The target was a phage protein, possibly a single domain of it, and the binder was an antibody Fv. The site combined strands and their neighbouring loops with a helical surface rich in charged side chains.

Target sequence: MGIGTDEWVEILTLDQLRYARDQMDKKIKTAEAQPKRCVWRVCRGGLAEENYREEDFEKAAEHLVRIFKEHFIEEAKAFVDHHYGTLRFEREIPHISVELATQFEYDNEWFPAET

Starting Fv: VH: EVKLHQSGAELVNPGASVKISCKAPGYKNTSYYLEWVKQRPGHGLEWIGEIIVGNGATNYNEKFKDKATFTADTSSNTAYMQLSSLTSDDSAVYYCAKNYFHYWGQGTTVTVSS VL: DIELTQSPSSMYASLGERVTITCKASQDIYDSLNWFQQKPGKSPKTLIYHADSLSDGVPSRFSGSGSGQDYSLIISSLEFEDMGIYYCLQKYKRPYTFGGGTKLELK

Computed backbone of the complex, before any changes:
């Protein structure tokens, strides 16, 4: 096939070009409208420690509570003397971050089957 | 609930090295501390050290600084511990643990033959 | 290094009995203490974290108490499946250290 992408565009009529653009726009719009699922990311001190499925929000919340008990207080104590008894956070406070994923991304990238 | 999968048992000669793996679930862009622990038969538990899976930062128990080397492959969510210059004192079960000792691997038995 | 002294090193107890295992630290560890159960041939299982917080899925008959240097694991009514070895761990200061363990056997 001797016709490249630039040559392909040049040999099409204006009507053919408009049709192709319209079809591509429709496919993009359909893909952008695909439903997405939540991934709950439990984070502390610049670390994304665990990813949880949408249905497992309670497990993510329990993990966050554990982080506050075990790590947040310990890290705060480490900064107390340096900052004359004032708590300072050099990194983000422990939290749950939300990511949105298509079902394909969810099943193949976020939560793939183990091999 | 959360399963850490460690590599299988090792039978090795004195003076050799061995590399133990520990794989965690939740692969995409996670970064966490992974702890290594030694348990000898009839003895208690000893903390060897830790690595942050994600950036490779390490903390070693001084007792094991010349014995153990930690590495990690963030893309596979797998941590490794290499034990060098093996002697009979290194015969033990080795555990990995995640989330500040909240979840534990199944253990890897290393036996150093004579 | 922070030393943890567990007591007793072993004990026998009857079903339904209240069991108390202690762990004494060589300095204050500010509630940064875990309790683990280990059954023969198995890996440790976390029972209690942060001195008194029950880990998910652990029966409510287990509880933790204490502060400063003195900590306890309590089993309110012993069951058959509770036999094994119990360890404490301090997570306040590196290197992290374990107690010597307490072997719990049925009378």
């Amino acid at each position: 096939m001797g016709i490249g992408t630039d040559e392909w565009v040049e040999i099409l009529t204006l009507d053919q070009l408009r049709y192709a653009r319209d079809q591509m726009d429709k496919k993009i719009k359909t893909a952008e409208a695909q439903p997405k699922r939540c991934v709950w990311r439990v984070c502390r001190g610049g670390l994304a420690e665990e990813n949880y499925r949408e249905e497992d929000f309670e497990k993510a919340a329990e993990h966050l509570v554990r982080i506050f008990k075990e790590h947040f207080i310990e890290e705060a104590k480490a900064f107390v003397d340096h900052h004359y008894g004032t708590l300072r956070f050099e990194r983000e406070i422990p939290h749950i971050s939300v990511e949105l994923a298509t079902q394909f991304e969810y099943d193949n990238e976020w939560f793939p089957a183990e091999t | 609930e959360v399963k850490l999968h460690q590599s299988g048992a090792e039978l090795v000669n004195p003076g050799a090295s061995v590399k133990i793996s520990c794989k965690a679930p939740g692969y995409k862009n996670t970064s966490y501390y992974l702890e290594w622990v030694k348990q000898r038969p009839g003895h208690g538990l000893e903390w060897i050290g830790e690595i942050i899976v994600g950036n490779g930062a390490t903390n070693y128990n001084e007792k094991f600084k010349d014995k153990a080397t930690f590495t990690a492959d963030t893309s596979s969510n797998t941590a490794y511990m290499q034990l060098s210059s093996l002697t009979s004192d290194d015969s033990a079960v080795y555990y990995c643990a995640k989330n500040y000792f909240h979840y534990w691997g199944q253990g890897t038995t290393v036996t150093v033959s004579s | 290094d922070i030393e943890l002294t567990q007591s007793p090193s072993s004990m026998y107890a009857s079903l339904g009995e209240r069991v108390t295992i202690t762990c004494k630290a060589s300095q204050d560890i500010y509630d940064s203490l875990n309790w683990f159960q280990q059954k023969p041939g198995k890996s440790p299982k976390t029972l209690i974290y942060h001195a008194d917080s029950l880990s998910d899925g652990v029966p409510s008959r287990f509880s933790g108490s204490g502060s400063g240097q003195d900590y306890s694991l309590i089993i309110s009514s012993l069951e058959f499946e509770d036999m094994g070895i119990y360890y404490c761990l301090q997570k306040y200061k590196r290197p992290y250290t374990f107690g010597g363990g307490t072997k719990l056997e049925l009378k």

Numbering is sequential along each chain, with no antibody scheme applied. The structures and outcomes were all computed rather than measured, so read every effect on binding as a prediction.

At the start, heavy-chain CDR-H1 lay along target residues L47 to N51, making backbone hydrogen bonds there and to R41. CDR-H3 reached from target E49 and E50 across to the helix, where the light chain met R66, K69 and E70. Each design was built on the best so far, called the parent, and compared with it.

Design 1 combined heavy-chain N29D, T30V and N99H, and was predicted to improve binding. In CDR-H3, N99 had simply rested against target E49. Histidine added hydrogen bonds to the E49 backbone and to E50, and made contact with H63. Heavy-chain positions 29 and 30 kept their contacts. A polar ring plausibly suited this acidic patch, though its effect was not isolated. All three changes were carried forward.

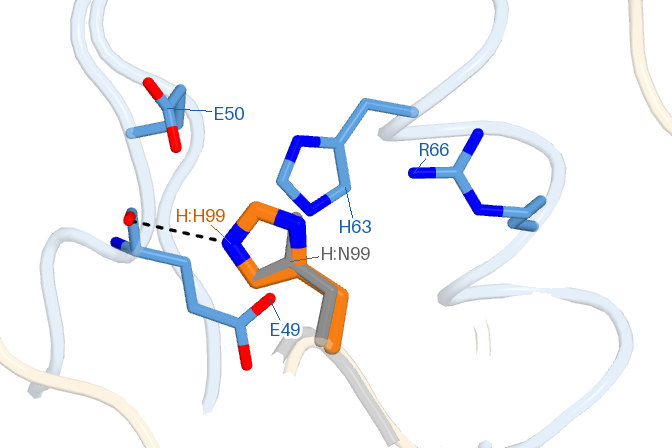
Heavy-chain N99H, with the old side chain in gray, the new one in orange, and target E49, E50, H63 and R66 in blue. Only one of the repeated predictions is pictured each time, with dashes for its possible hydrogen bonds; the text goes by what most predictions agree on, which may be fewer bonds.

In design 2, heavy-chain K28R and H99Y with light-chain H50K were predicted to impair binding severely. No reliable complex emerged, leaving only the parent's contacts as a guide. Heavy-chain K28 had paired with target E109, and light-chain H50 had hydrogen-bonded to the backbone of target K69. Tyrosine may have crowded the space around heavy-chain 99, or the new lysine may have repelled K69.

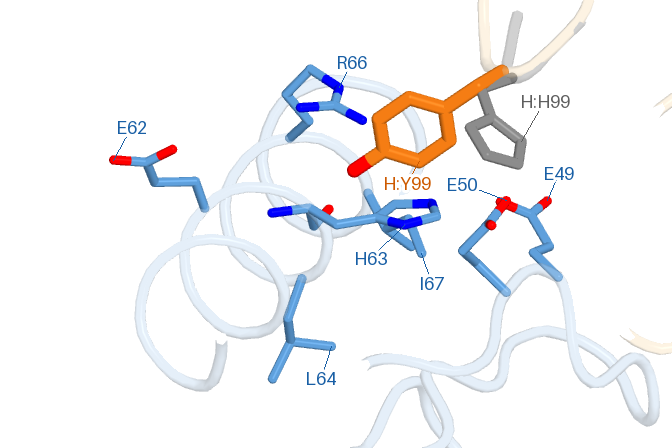
Heavy-chain H99Y laid onto the parent's pose, near target E49, E50, H63 and I67.

Heavy-chain Y27G, Y32K and Y100D made up design 3, also predicted to impair binding greatly. These tyrosines had contacted target E50 and F111, E49, and E70 and H71, respectively. The variant could not be placed with confidence, but losing the rings and bringing aspartate near target E70 were both plausible costs.

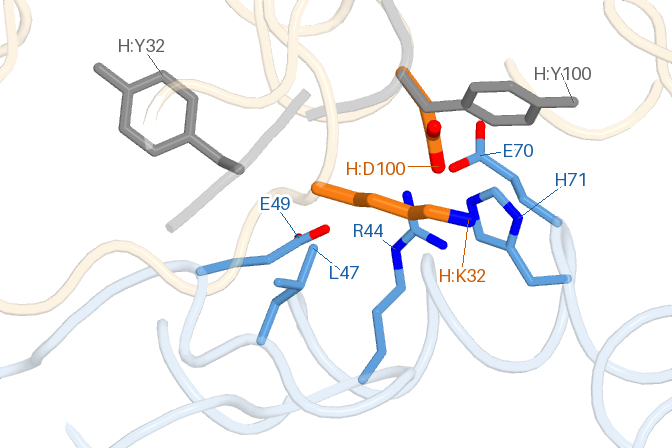
Heavy-chain Y100D and Y32K laid onto the parent's pose, with target R44, L47, E49, E70 and H71.

Design 4 carried heavy-chain K28E and S31V plus light-chain S53D, and was predicted to impair binding sharply. Its binding geometry was uncertain. K28E reversed the charge that had paired with target E109, while valine put a branched side chain where heavy-chain S31 had bonded backbone to backbone with target A48. The replaced light-chain serine had hydrogen-bonded to target K69.

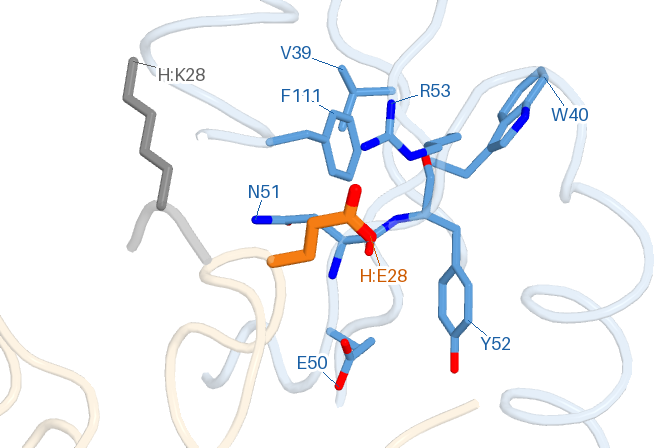
Heavy-chain K28E laid onto the parent's pose, among target W40, N51, R53 and F111.

Design 5 changed CDR-H1 through heavy-chain G26T, Y27R and Y32F, which were predicted to improve binding greatly. Where glycine had only grazed the target, threonine sat against P112 and made a backbone hydrogen bond to E114. Heavy-chain K23 also gained a salt bridge to E114. Arginine kept the contact with target F111 but lost tyrosine's hydrogen bond to E50 and lay near the positive R53. Phenylalanine only brushed target E49. The added hold on the target's C-terminal loop may have outweighed these costs, and this became the parent.

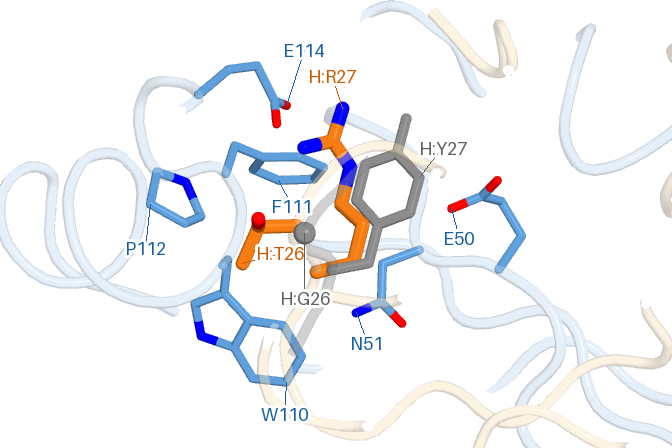
Heavy-chain Y27R and G26T beside target E50, F111, P112 and E114.

Pairing heavy-chain V30H with light-chain H50I in design 6 was predicted to impair binding strongly. Histidine traded valine's packing against target E49 and E50 for a hydrogen bond to the E49 backbone. Isoleucine touched target K69 and E70, but its side chain could not hydrogen-bond to the K69 backbone. Heavy-chain Y100 also lost target H71, and new packing around target L47 apparently did not compensate.

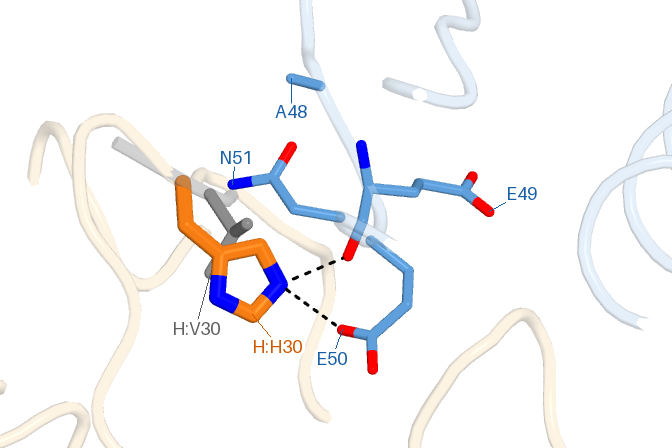
Heavy-chain V30H with target A48, E49, E50 and N51.

For design 7, heavy-chain T26D, R27Y and D29L were predicted to impair binding by a wide margin. Positions 26 and 27 no longer held the target steadily, and heavy-chain K23 lost its salt bridge to target E114, which the new aspartate may have repelled. Leucine kept the backbone hydrogen bond to target R41.

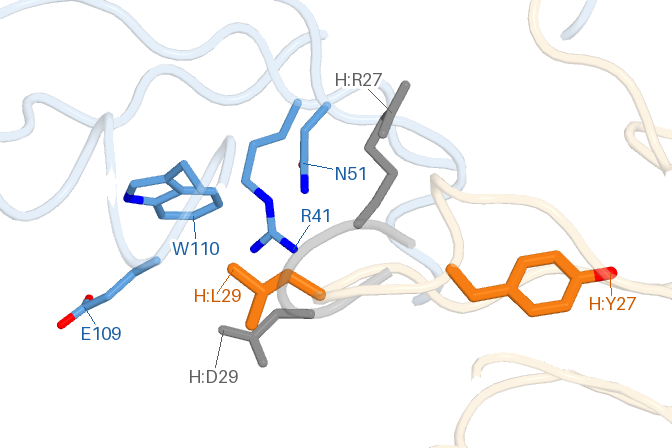
Heavy-chain R27Y and D29L, with the parent laid onto the new pose, near target R41, N51, E109 and W110.

Design 8 introduced heavy-chain T26Y and R27L with light-chain H50Y, and was predicted to impair binding substantially. Heavy-chain Y26 still met target P112, but the links from heavy-chain 23 and 26 to E114 disappeared. Leucine contacted target E50 instead of F111. The light-chain tyrosine lay against target K69 and E70 without histidine's hydrogen bond. Packing seemed a poor substitute for these polar contacts.

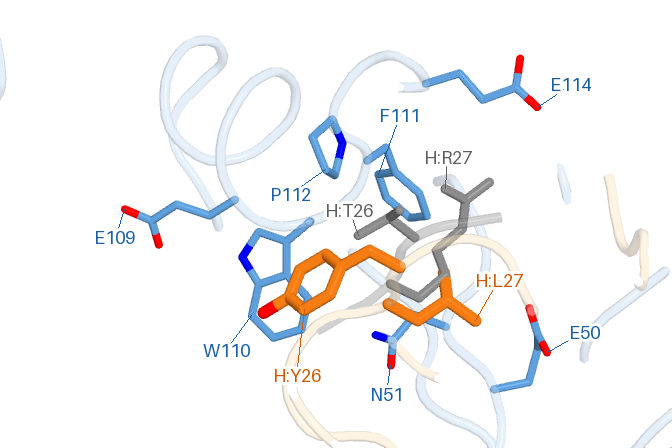
Heavy-chain R27L and T26Y near target E50, F111, P112 and E114.

Heavy-chain V30I, K98T and Y103I, in design 9, were predicted to impair binding severely. There was no dependable model of the complex. Threonine could not reproduce the salt bridge from K98 to target E50, a likely cost, although V30 had also sat against E49 and E50, and Y103 had skimmed target R66.

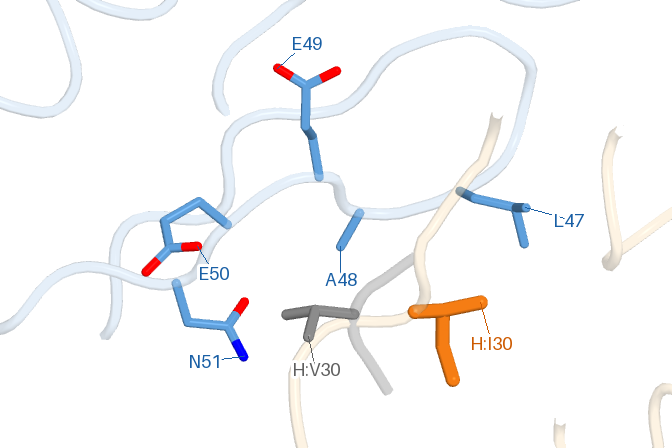
Heavy-chain V30I alongside target L47 to N51.

Design 10, with heavy-chain V30F and S31W and light-chain Y49L, was predicted to impair binding greatly. Its placement was also unresolved. The large rings may have obstructed the close approach of CDR-H1 to target A48, while leucine replaced a framework tyrosine that had spanned target R66, K69 and E70.

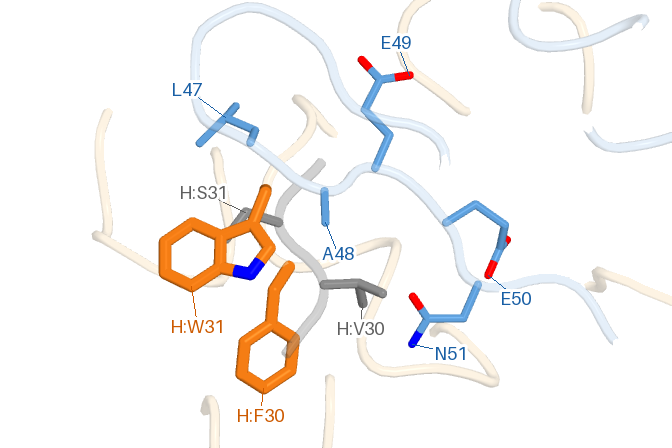
Heavy-chain S31W and V30F laid onto the parent's pose, along target L47 to N51.

In design 11, heavy-chain D29E and F32N plus light-chain D56K were predicted to impair binding heavily. The original residues had, respectively, made a backbone hydrogen bond to target R41, brushed E49 and rested against E62. Lysine near E62 looked reasonable by charge, but no trustworthy pose emerged, and the old contacts did not explain the loss.

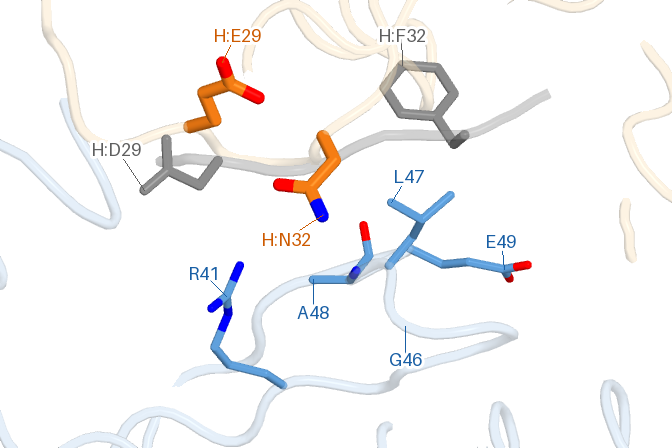
Heavy-chain D29E and F32N with target R41, L47, A48 and E49.

Design 12 joined heavy-chain R27E to Y100I and was predicted to impair binding strongly. Glutamate hydrogen-bonded to the backbone of target N51, but gave up F111 and sat near the similarly charged E50. Isoleucine retained target H71 while losing E70. Both repulsion and reduced coverage of the helix could have contributed.

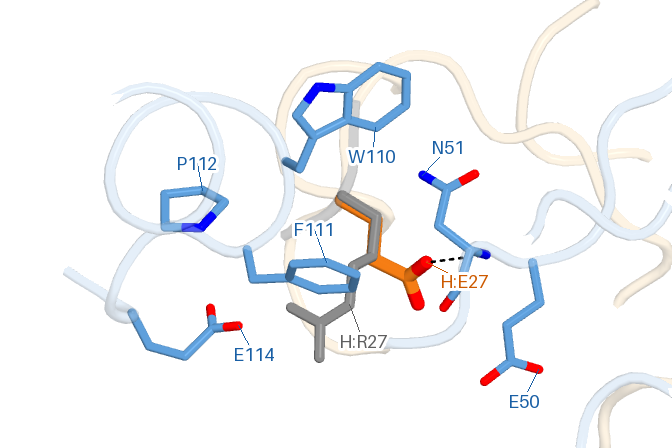
Heavy-chain R27E near target E50, N51 and F111.

Light-chain Y30G in CDR-L1 and Y96W in CDR-L3 formed design 13, predicted to improve binding. Neither tyrosine had held a steady target contact. Tryptophan made none either, and glycine only grazed target E74. The gains appeared elsewhere, as heavy-chain F32 and Y100 settled against target E49 and Y100 hydrogen-bonded to it. This suggested an indirect effect on how the loops sat. Both changes entered the parent.

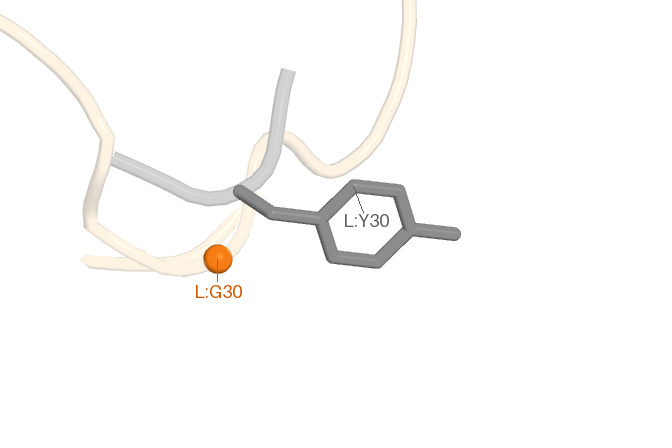
Light-chain Y30G, with no target residue near enough to be drawn.

Design 14 made heavy-chain R27Y with light-chain D56N and Y92S, and was predicted to impair binding sharply. In the new parent, heavy-chain R27 had formed a salt bridge with target E50. Tyrosine touched E50 and F111 without that charge pairing, and heavy-chain K23 lost its bridge to target E114. Light-chain S92 gave up the contact with target E74. Asparagine removed a like-charge pairing with target E62, evidently too little to compensate.

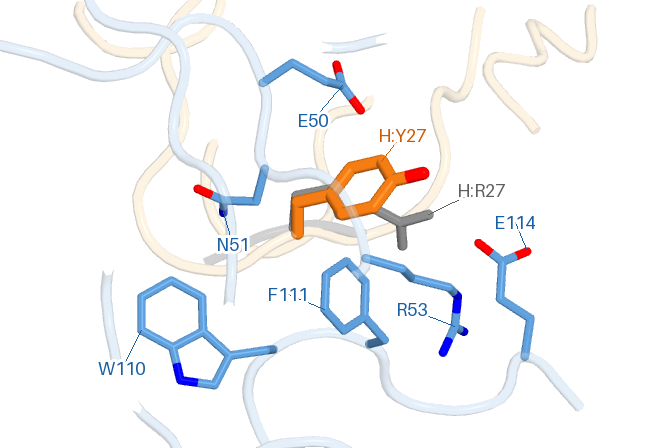
Heavy-chain R27Y among target E50, R53, F111 and E114.

Heavy-chain D29S and Y100W with light-chain S32T, in design 15, were predicted to impair binding. Tryptophan stayed against target E70 and H71 but lost I67 and E49, including the hydrogen bond, perhaps because its larger ring fitted differently. Serine preserved the backbone bond to target R41, and threonine brushed E70 instead of E74. The salt bridge from heavy-chain R27 to target E50 also went, as did a hydrogen bond from light-chain N34 to target E70.

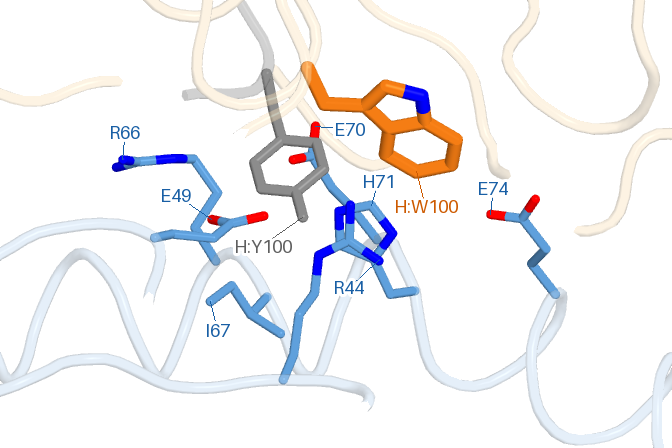
Heavy-chain Y100W with target E49, I67, E70 and H71.

Design 16 combined the heavy-chain reversions D29N and V30T with Y100F, and was likewise predicted to impair binding. The reverted residues kept their contacts. Phenylalanine, lacking tyrosine's hydroxyl, lost the hydrogen bond to target E49 and lay against R44 and H71, no longer meeting I67 or E70. That pointed to a role for the hydroxyl, although the reversions may have mattered too.

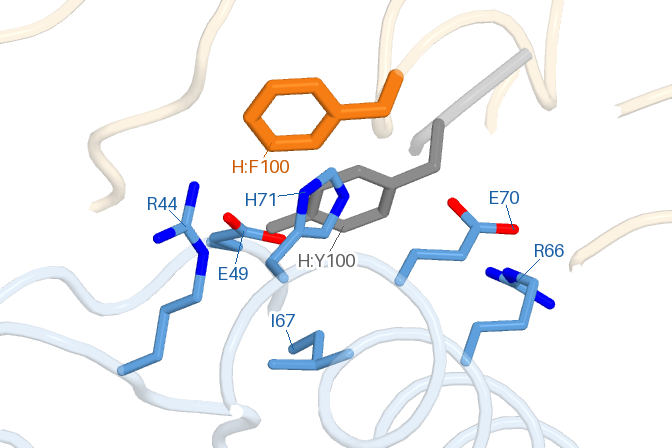
Heavy-chain Y100F near target R44, E49, I67, E70 and H71.

In design 17, heavy-chain Y100V and light-chain S32H were predicted to impair binding severely. The complex could not be modelled reliably. Valine was probably too short to bridge target E49 and the helix, and histidine added bulk where serine had lightly touched target E74.

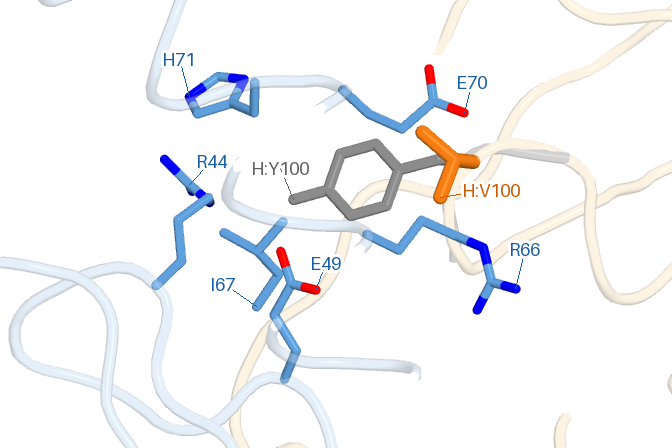
Heavy-chain Y100V laid onto the parent's pose, with target E49, I67, E70 and H71.

The best overall was design 13, carrying heavy-chain G26T, Y27R, N29D, T30V, Y32F and N99H with light-chain Y30G and Y96W. Together these were predicted to improve binding greatly over the start, with moderate confidence in the modelled interface.

Final Fv: VH: EVKLHQSGAELVNPGASVKISCKAPTRKDVSFYLEWVKQRPGHGLEWIGEIIVGNGATNYNEKFKDKATFTADTSSNTAYMQLSSLTSDDSAVYYCAKHYFHYWGQGTTVTVSS VL: DIELTQSPSSMYASLGERVTITCKASQDIGDSLNWFQQKPGKSPKTLIYHADSLSDGVPSRFSGSGSGQDYSLIISSLEFEDMGIYYCLQKYKRPWTFGGGTKLELK

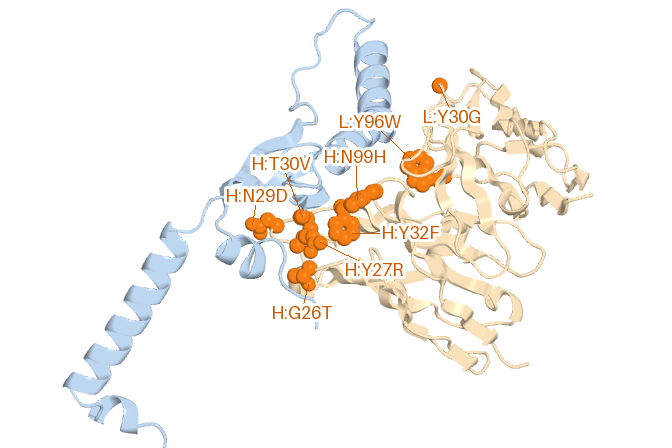
The whole final complex, with the target in pale blue, the binder in pale orange and side chains that differ from the start as orange spheres.

For this target, the predictions favored a CDR-H1 whose backbone bonded to target R41, A48 and N51, with compact side chains at heavy-chain 30 and 31. They favored positive residues facing the target's glutamates: heavy-chain K23 at E114, K28 at E109, and R27 and K98 at E50. Heavy-chain T26 extended the interface to target P112 and E114. In CDR-H3, the preferred residues were histidine at 99, against target E50 and H63, and tyrosine at 100, linking target E49 to the helix. Along that helix, the favored light chain offered aromatic Y49 and Y92, with H50 and S53 hydrogen-bonding to target K69.

The predictions went against designs with acidic residues at heavy-chain 26 to 28, extra bulk at 30 or 31, or any tested replacement of heavy-chain Y100 or light-chain H50. Every design changed several residues at once, so each of these preferences remained an inference from combinations.